The target was an aldolase from Alphaproteobacteria.

Target sequence: MKDTSASSGAPAWCIDVDTRDNVIARRNILAALWAGRLMGLSDVTITTYAVEVHLADCEVRGDMVVVEKLTRDLNDRGLPIPAEVVHEKLCSFHREALLQTHTTD

Starting antibody Fv, with heavy (HC) and light (LC) chains each numbered sequentially: VH: QVQLVQSGAEVKKPGASVKVSCKASGYTFTDYSINWVRQATGQGLEWMGGMIIFFDLPGYAQKFQGRVTMTTNTAISTAYMELSSLRSEDTAVYYCVRANPLFFPFTGPNGDQPWGQGTLVTVSS VL: QSVLTQPPSASGTPGQRVTISCSGSSSNGRIYGISWYQQLPGTAPKLLIYSNNKRPSGVPDRFSGSKSGTSASLAIGGLQSEDEADYYCAALVISDLAEYVFGGGTRLTVL

Modelled complex:
């Protein structure tokens, strides 16, 4: 699911609005784990990174905010993975999150 | 009906460990997190940490880092909190709390946030 | 030290409106999603307000929350004797780690 709109700057929180929010949260955790492992984050810090990735998504709706954050964070640690590759990974994680989530929850 | 049922009260000596259980029912256990909050008698609430269950990822408050371990057994929908090297100031009621998949400030639908009944742990010499 | 500071006590009479403040400091990290909890004597806490100003199902609209920057307020209108309880603000605080932090609590007495 993609949404290109810029929200009005103070997001109403989105976690409890739609059962698909659990899919997005799970996708964002998958992406944070992937990027965090590449960056060598410890078990202590990787959970915080997952929260930060998801909060970025909550502040501004859209896949591109997450792609931009992951790309910047990776580049800052000497891993200049192109944004197009990061976006493909995020799409793959979105498909994985859909498979992992109950449709009726 | 969503329920979180915790293990019974414990009495421990300083230096021991305690492991409190929290059995969940009425929902898909792995779709949510379980968090642990404690409260010493006559004192305020203190978040200890939480577990993102599907990914087996704990996050601990800095104060408890190195003393607390949070685990789950998903086959029986049960979360555990173990606190080691107990001291008298660890005497408290320990609560488990369901939150959305990430962390504690995120609730379930419509602000739903079930709490367990609490487990009194007494540490005395 | 608590990142979130509350007055230790508050009081009011039935029918009045009372407010409880919660002040944060940005020097301790970024603060997200102020929540308020009610704890009646001898019971587990109950979520009263989440995401700064939203009420869970079943919480009366005489309870309201607001936030400005890192400061927040819980307002209780039409005060009832059953509202005598401890009230805690709480928030996600992100610095080196993501931590959930409770304020020190405010004991509300209904006179």
């Amino acid at each position: 699911m993609k949404d290109t709109s810029a929200s009005s700057g103070a997001p109403a929180w989105c976690i409890d609005v739609d059962t698909r929010d659990n899919v997005i949260a799970r996708r964002n955790i998958l992406a944070a784990l992937w990027a965090g492992r590449l960056m060598g984050l410890s078990d202590v810090t990787i959970t915080t990174y997952a929260v930060e990735v998801h909060l970025a998504d909550c502040e501004v709706r859209g896949d591109m905010v997450v792609v931009e954050k992951l790309t910047r964070d990776l580049n800052d640690r000497g891993l200049p993975i192109p944004a197009e590759v990061v976006h493909e990974k995020l799409c793959s994680f979105h498909r994985e999150a859909l498979l992992q989530t109950h449709t009726t929850d | 009906q969503v329920q979180l049922v915790q293990s019974g009260a414990e009495v421990k000596k300083p230096g021991a460990s305690v492991k409190v259980s929290c059995k969940a029912s009425g929902y898909t256990f792995t779709d949510y997190s379980i968090n642990w909050v404690r409260q010493a008698t006559g004192q305020g609430l203190e978040w200890m940490g939480g577990m993102i269950i599907f990914f087996d990822l704990p996050g601990y408050a800095q104060k408890f880092q190195g003393r607390v371990t949070m685990t789950t057994n998903t086959a029986i929908s049960t979360a555990y909190m173990e606190l080691s090297s107990l001291r008298s100031e660890d005497t408290a009621v320990y609560y488990c709390v369901r939150a959305n998949p990430l962390f504690f400030p995120f609730t379930g639908p419509n602000g739903d946030q079930p709490w367990g009944q609490g487990t009194l742990v007494t540490v005395s010499s | 030290q608590s990142v979130l500071t509350q007055p230790p006590s508050a009081s009011g009479t039935p029918g009045q409106r009372v407010t409880i403040s919660c002040s944060g400091s940005s020097s301790n990290g970024r603060i997200y999603g102020i929540s308020w909890y009610q704890q009646l004597p001898g019971t587990a806490p109950k979520l009263l307000i989440y995401s700064n100003n939203k009420r869970p199902s079943g919480v009366p609209d005489r309870f309201s929350g607001s936030k400005s920057g890192t400061s927040a307020s819980l307002a209780i209108g039409g005060l009832q004797s059953e509202d005598e309880a401890d009230y805690y603000c709480a928030a996600l605080v992100i610095s080196d780690l993501a931590e959930y932090v409770f304020g020190g609590g405010t004991r509300l007495t209904v006179l």

Every structure and effect here was computed, by predicting and comparing interfaces, and none was measured.

In the first round, the predicted effect of HC p.Phe55Tyr + LC p.Ile94Val was stronger binding. HC Tyr55 kept the phenylalanine's packing on the target's Ile29 and Leu30, reached Leu33, and hydrogen-bonded to the target's Arg26 and Gln100. Tyrosine plausibly suited this spot because it offers a ring to nonpolar neighbours and a hydroxyl to polar ones. LC Val94 kept contact with the target's Leu55 but left Glu52. The pose also shifted, so neither substitution could take sole credit. This design became the parent.

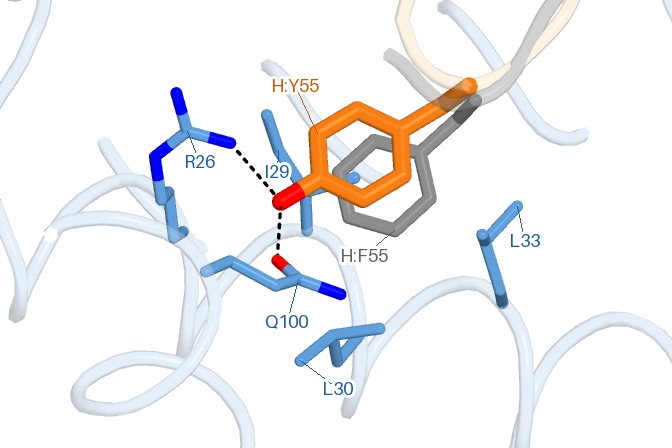
HC p.Phe55Tyr with target Arg26, Ile29, Leu30, Leu33 and Gln100; in close-ups the old side chain is gray, the new one orange and the target's residues blue. The close-ups each come from a single predicted structure, whose polar contacts are dashed; the text follows the consensus of the predictions, so the two can differ.

Carrying HC p.Pro109Lys, the binder was predicted to attach about as firmly as the parent. This proline, in the third HC binding loop, had made no steady contact. The lysine only grazed the target's Asp16, Asp18 and Arg20, forming no salt bridge despite the nearby acids. The parent stayed.

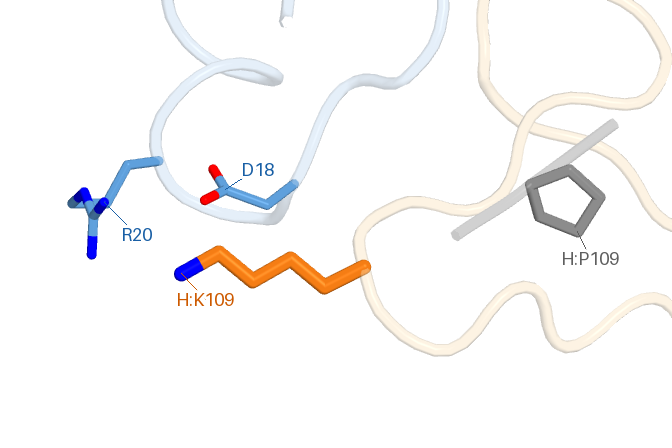
HC p.Pro109Lys with target Asp18 and Arg20, the old binder laid onto the new pose.

According to the prediction, the HC p.Asp31Ser variant bound much like the parent and was not kept. In the first HC loop, the aspartate's packing on the target's Arg20 gave way to a hydrogen bond from serine to the backbone of target Thr104, apparently an even trade.

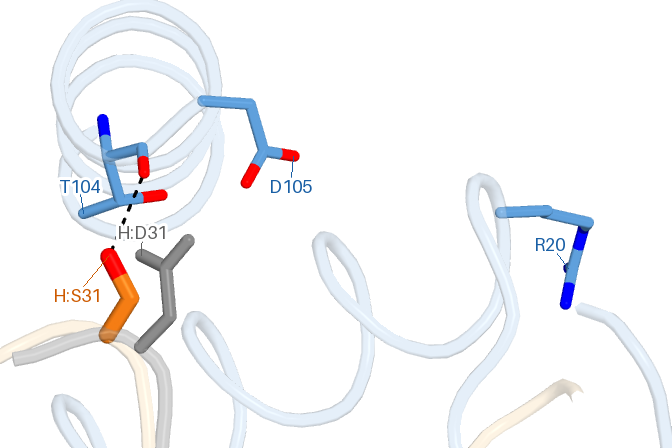
HC p.Asp31Ser with target Arg20, Thr104 and Asp105.

With HC p.Pro109Ala, the modelled hold on the target was essentially unchanged. Neither residue made steady contact, although a shift in pose exchanged contacts elsewhere. Like the lysine, the alanine suggested that this position contributed little, and it was dropped.

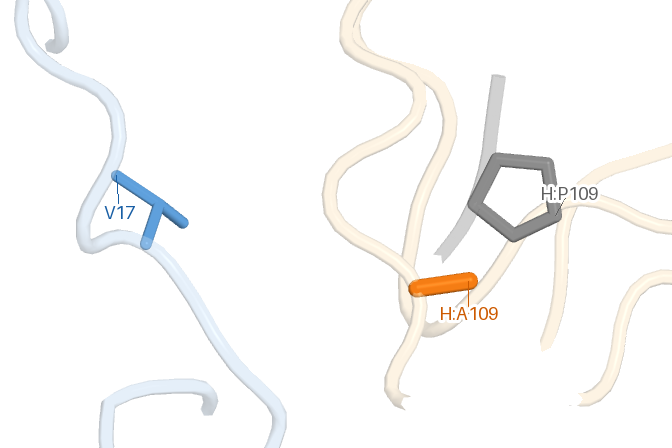
HC p.Pro109Ala with target Val17.

With HC p.Pro101Leu, the binder was predicted to hold the target more firmly. In the third HC loop, proline had rested on the target's loop residues Thr19 and Arg20; leucine instead packed on Arg26 and Ile29 in a helix. Its longer nonpolar side chain probably suited Ile29 and the hydrocarbon stem of the arginine. As the pose adjusted, HC Asp31 formed a salt bridge with that same arginine. This variant became the parent.

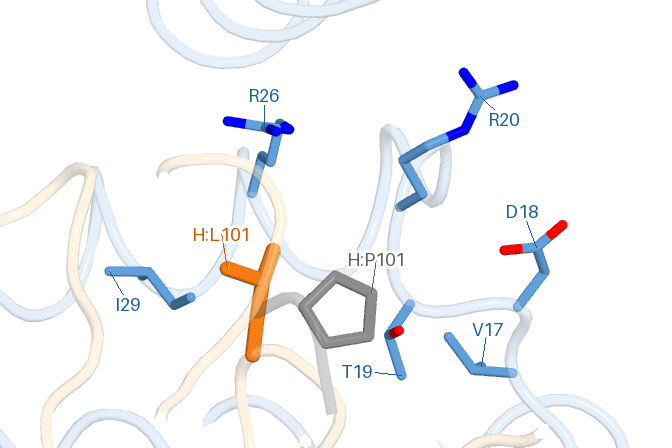
HC p.Pro101Leu with target Val17, Asp18, Thr19, Arg20, Arg26 and Ile29.

The predicted effect of LC p.Leu92Val + LC p.Ala98Asp, both in the third LC loop, was weaker binding. LC Ala98 had packed on the target's Thr48 and Val51 and made a backbone hydrogen bond to Thr48. Aspartate kept only the Val51 contact and brought a negative charge near target Glu52, a plausible source of repulsion. LC Val92 also lost the leucine's faint touch on Val51. The pair was discarded.

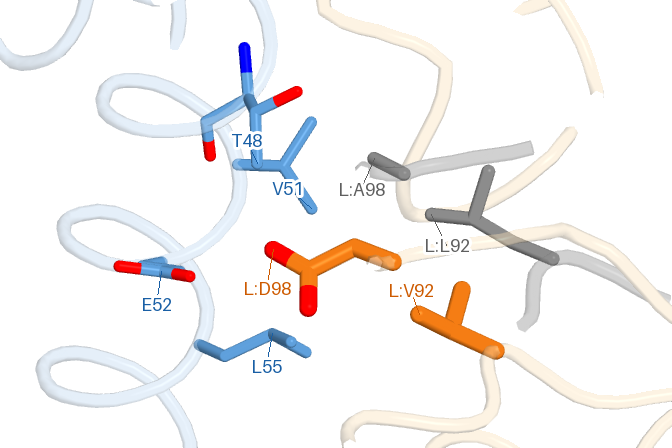
LC p.Leu92Val + LC p.Ala98Asp with target Thr48, Val51, Glu52 and Leu55.

Carrying HC p.Leu57Phe + LC p.Leu97Val, the binder was expected to attach far less firmly, and the parent stayed. HC Leu57, in the second HC loop, had packed on the target's Leu33, Asp43 and Ile46. Phenylalanine exchanged Asp43 for Ile29 and Thr47, the pose moved, and HC Tyr55 lost its hydrogen bond to target Arg26. LC position 97 only brushed target Thr48 either way, so the bulky ring was the likelier cause, though it was not tested alone.

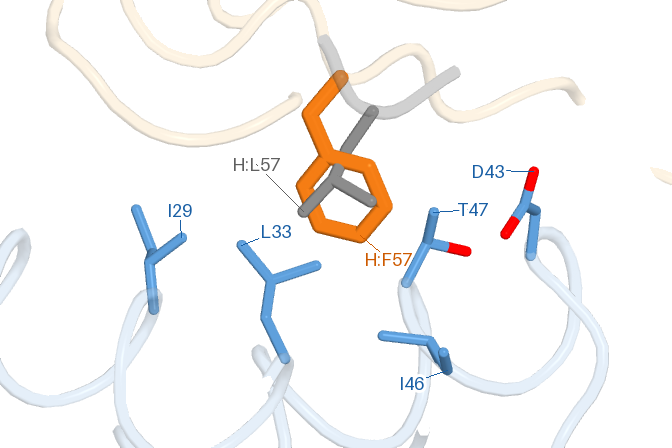
HC p.Leu57Phe with target Ile29, Leu33, Asp43, Ile46 and Thr47.

According to the prediction, the HC p.Leu101Ile variant bound about as well as the parent. Isoleucine kept the packing on target Arg26 but not on Ile29, suggesting that the arginine contact mattered more. Leucine was retained.

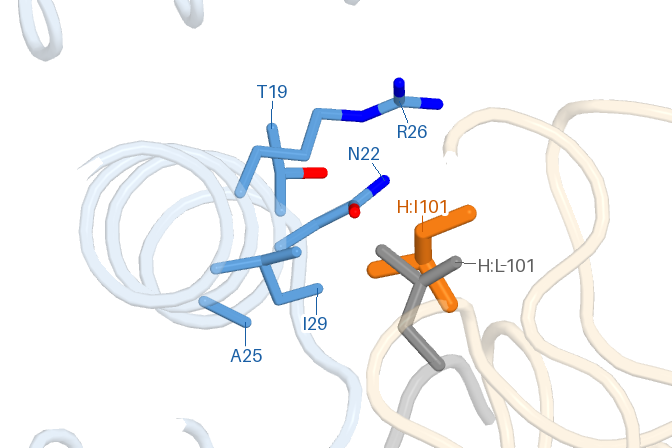
HC p.Leu101Ile with target Thr19, Asn22, Ala25, Arg26 and Ile29.

With LC p.Leu97Gly, the computed hold stayed about the same. Glycine skimmed the target's Thr48 just as leucine had, so the side chain appeared dispensable. The parent was unchanged.

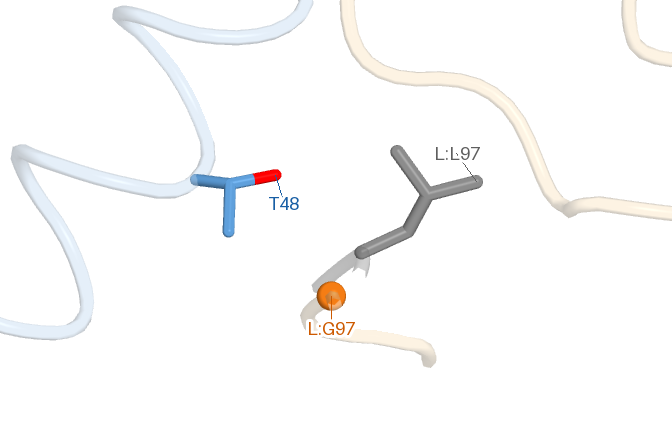
LC p.Leu97Gly with target Thr48.

With HC p.Leu102Phe + LC p.Tyr32Ile, the modelled binder held the target more firmly. HC Phe102 kept the leucine's contacts with the target's Ala25, Ile29 and His54 and added Thr19, Ala50 and Val51, suggesting that this largely nonpolar patch had room for a ring. LC Ile32, in the first LC loop, kept target Leu55 and added Ile15. Both extended hydrophobic packing, and their shares could not be separated. The pair was carried forward as the new parent.

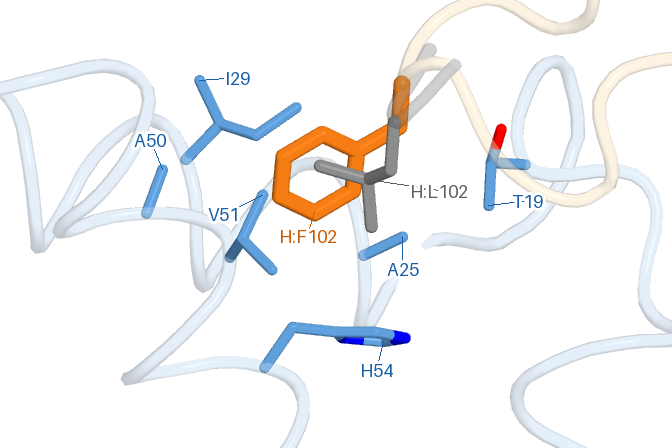
HC p.Leu102Phe with target Thr19, Ala25, Ile29, Ala50, Val51 and His54.

The computed effect of HC p.Tyr55Asn was much weaker binding. Tyrosine had hydrogen-bonded to the target's Arg26 and Gln100 while packing across Ile29, Leu30 and Leu33. Asparagine merely grazed the leucines, and the pose shifted. Although polar, it was evidently too short to replace either the hydroxyl or the ring. Tyrosine stayed.

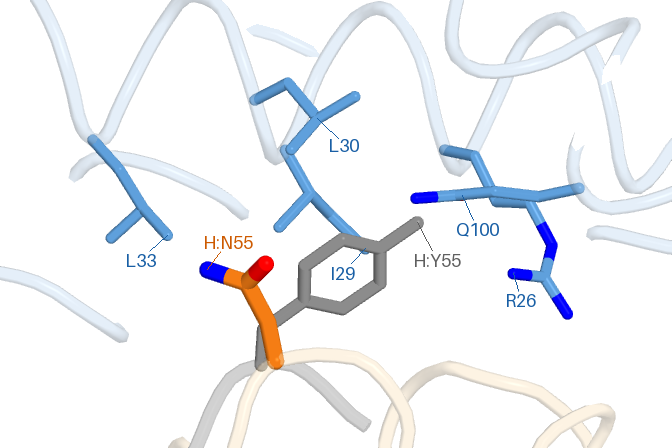
HC p.Tyr55Asn with target Arg26, Ile29, Leu30, Leu33 and Gln100.

Carrying LC p.Arg30Ile + LC p.Ser95Gly, the binder was predicted to attach less firmly. LC Arg30 had packed on target Leu55 and formed a salt bridge with Glu59, whereas the shorter, uncharged isoleucine made no steady contact. LC position 95 stayed at the fringe of target Glu52, so losing the arginine probably mattered more. Neither substitution was kept.

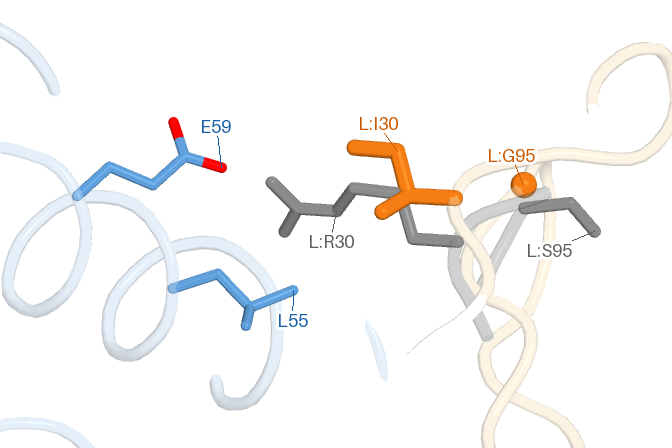
LC p.Arg30Ile + LC p.Ser95Gly with target Leu55 and Glu59.

According to the prediction, the HC p.Thr28Ile variant bound with no real difference from the parent, which stayed. In the first HC loop, a glancing contact with target Thr104 became packing on His102, while HC Phe102 lost touch with target Thr19. A new contact thus did not guarantee a gain.

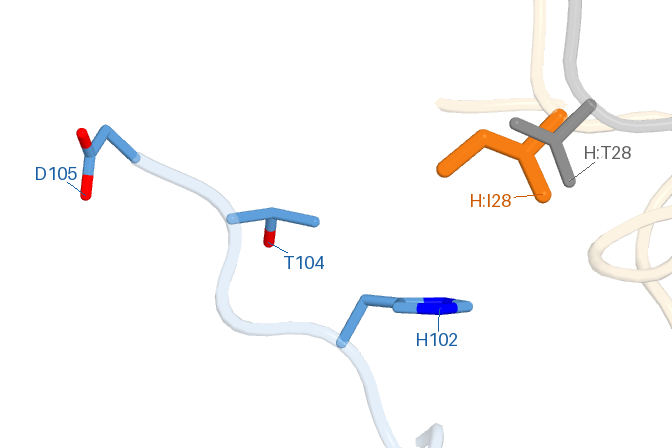
HC p.Thr28Ile with target His102, Thr104 and Asp105.

With HC p.Pro58Lys + HC p.Leu101Pro, the predicted hold loosened. HC Lys58 preserved the backbone hydrogen bond to target Thr47 but lost the proline's packing on Asp43. HC Pro101 gave up the leucine's contacts with target Thr19 and Arg26, and the salt bridge from HC Asp31 disappeared. This agreed with the earlier preference for leucine, although the lysine may have contributed. Both were discarded.

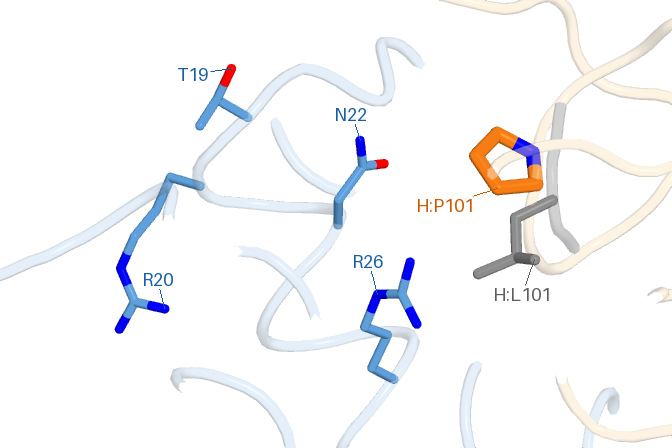
HC p.Leu101Pro with target Thr19, Arg20, Asn22 and Arg26.

With HC p.Tyr55Glu + LC p.Val94Ile, the binder was expected to hold the target less firmly. HC Glu55 packed only on target Leu33, losing the tyrosine's hydrogen bonds and making no salt bridge with Arg26. LC Ile94 replaced the valine's packing on target Leu55 with faint contacts. Losing the ring again seemed the likelier cause, and the parent stayed.

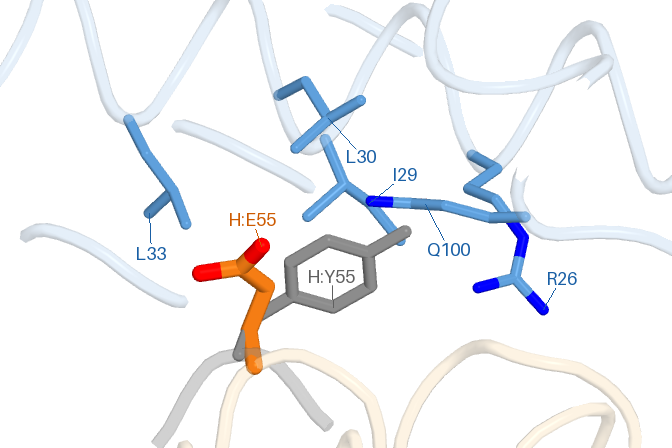
HC p.Tyr55Glu with target Arg26, Ile29, Leu30, Leu33 and Gln100.

The predicted effect of HC p.Leu57Arg + HC p.Phe104Trp was far weaker binding. HC Arg57 gained a salt bridge with target Asp43, but lost Ile46 and approached the like-charged Arg37. In the third HC loop, HC Phe104 had covered the target's Val51, His54 and Leu55; tryptophan kept only Leu55. Either larger side chain may have fitted poorly, and neither was retained.

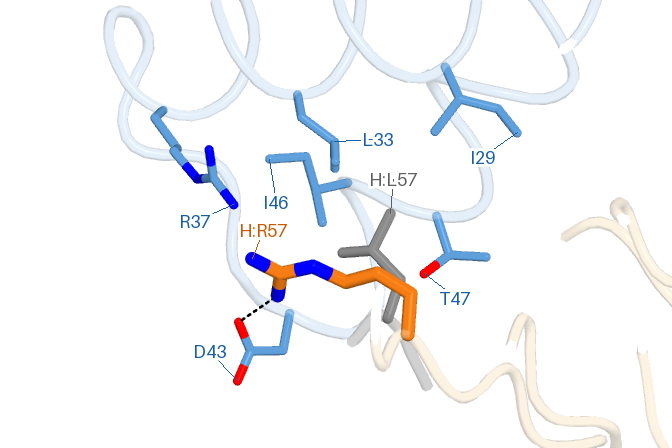
HC p.Leu57Arg with target Ile29, Leu33, Arg37, Asp43, Ile46 and Thr47.

Carrying HC p.Leu101His, the binder was predicted to attach less firmly, so leucine stayed. Histidine kept target Thr19 but exchanged Arg26 for Ala25. Across this position's variants, leucine and isoleucine reached Arg26 while proline and histidine did not, which may explain their order.

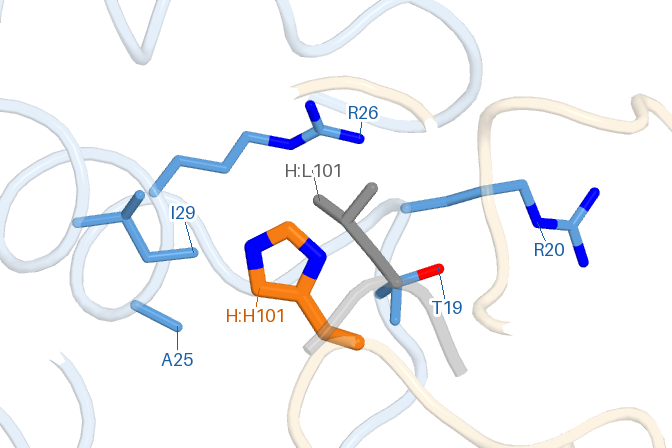
HC p.Leu101His with target Thr19, Arg20, Ala25, Arg26 and Ile29.

The best design overall came from the tenth round and carried HC p.Phe55Tyr + HC p.Pro101Leu + HC p.Leu102Phe + LC p.Tyr32Ile + LC p.Ile94Val. It was predicted to bind far better than the starting antibody, with a confidently modelled interface.

Final sequence: VH: QVQLVQSGAEVKKPGASVKVSCKASGYTFTDYSINWVRQATGQGLEWMGGMIIFYDLPGYAQKFQGRVTMTTNTAISTAYMELSSLRSEDTAVYYCVRANLFFFPFTGPNGDQPWGQGTLVTVSS VL: QSVLTQPPSASGTPGQRVTISCSGSSSNGRIIGISWYQQLPGTAPKLLIYSNNKRPSGVPDRFSGSKSGTSASLAIGGLQSEDEADYYCAALVVSDLAEYVFGGGTRLTVL

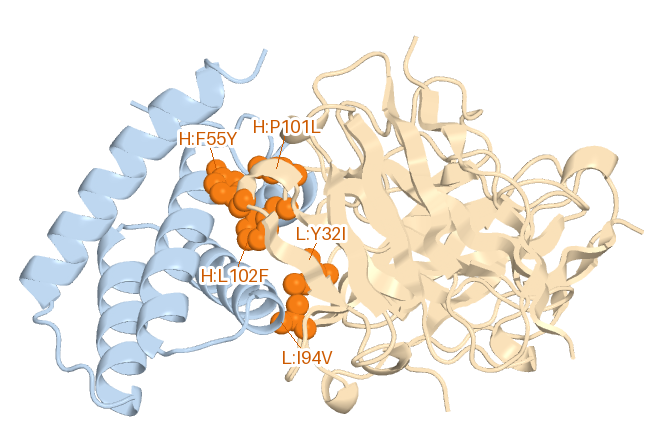
The whole final complex, with the target pale blue, the binder pale orange and side chains that differ from the start as orange spheres.

The predictions favored close packing on the target's helices, edged by polar contacts. They called for tyrosine at HC 55, spanning the target's Ile29, Leu30 and Leu33 and bonding to Arg26 and Gln100, and for leucine or isoleucine at HC 101 against Arg26. The best design also placed phenylalanines at HC 102 and 104 around target Val51 and His54, leucine at HC 57 against Leu33 and Ile46, and compact nonpolar residues at LC 32 and 94 against Leu55. Alanine at LC 98 sat on target Thr48, and arginine at LC 30 paired with Glu59. These latter preferences were less certain, having been tested only in pairs.

Substitutions at HC 28, 31 and 109, and glycine at LC 97, made little difference. The predictions argued against shorter polar residues at HC 55 and proline or histidine at HC 101. More tentatively, they disfavored extra bulk at HC 57 or 104, losing the LC 30 arginine, and placing like charges near the target's Arg37 or Glu52.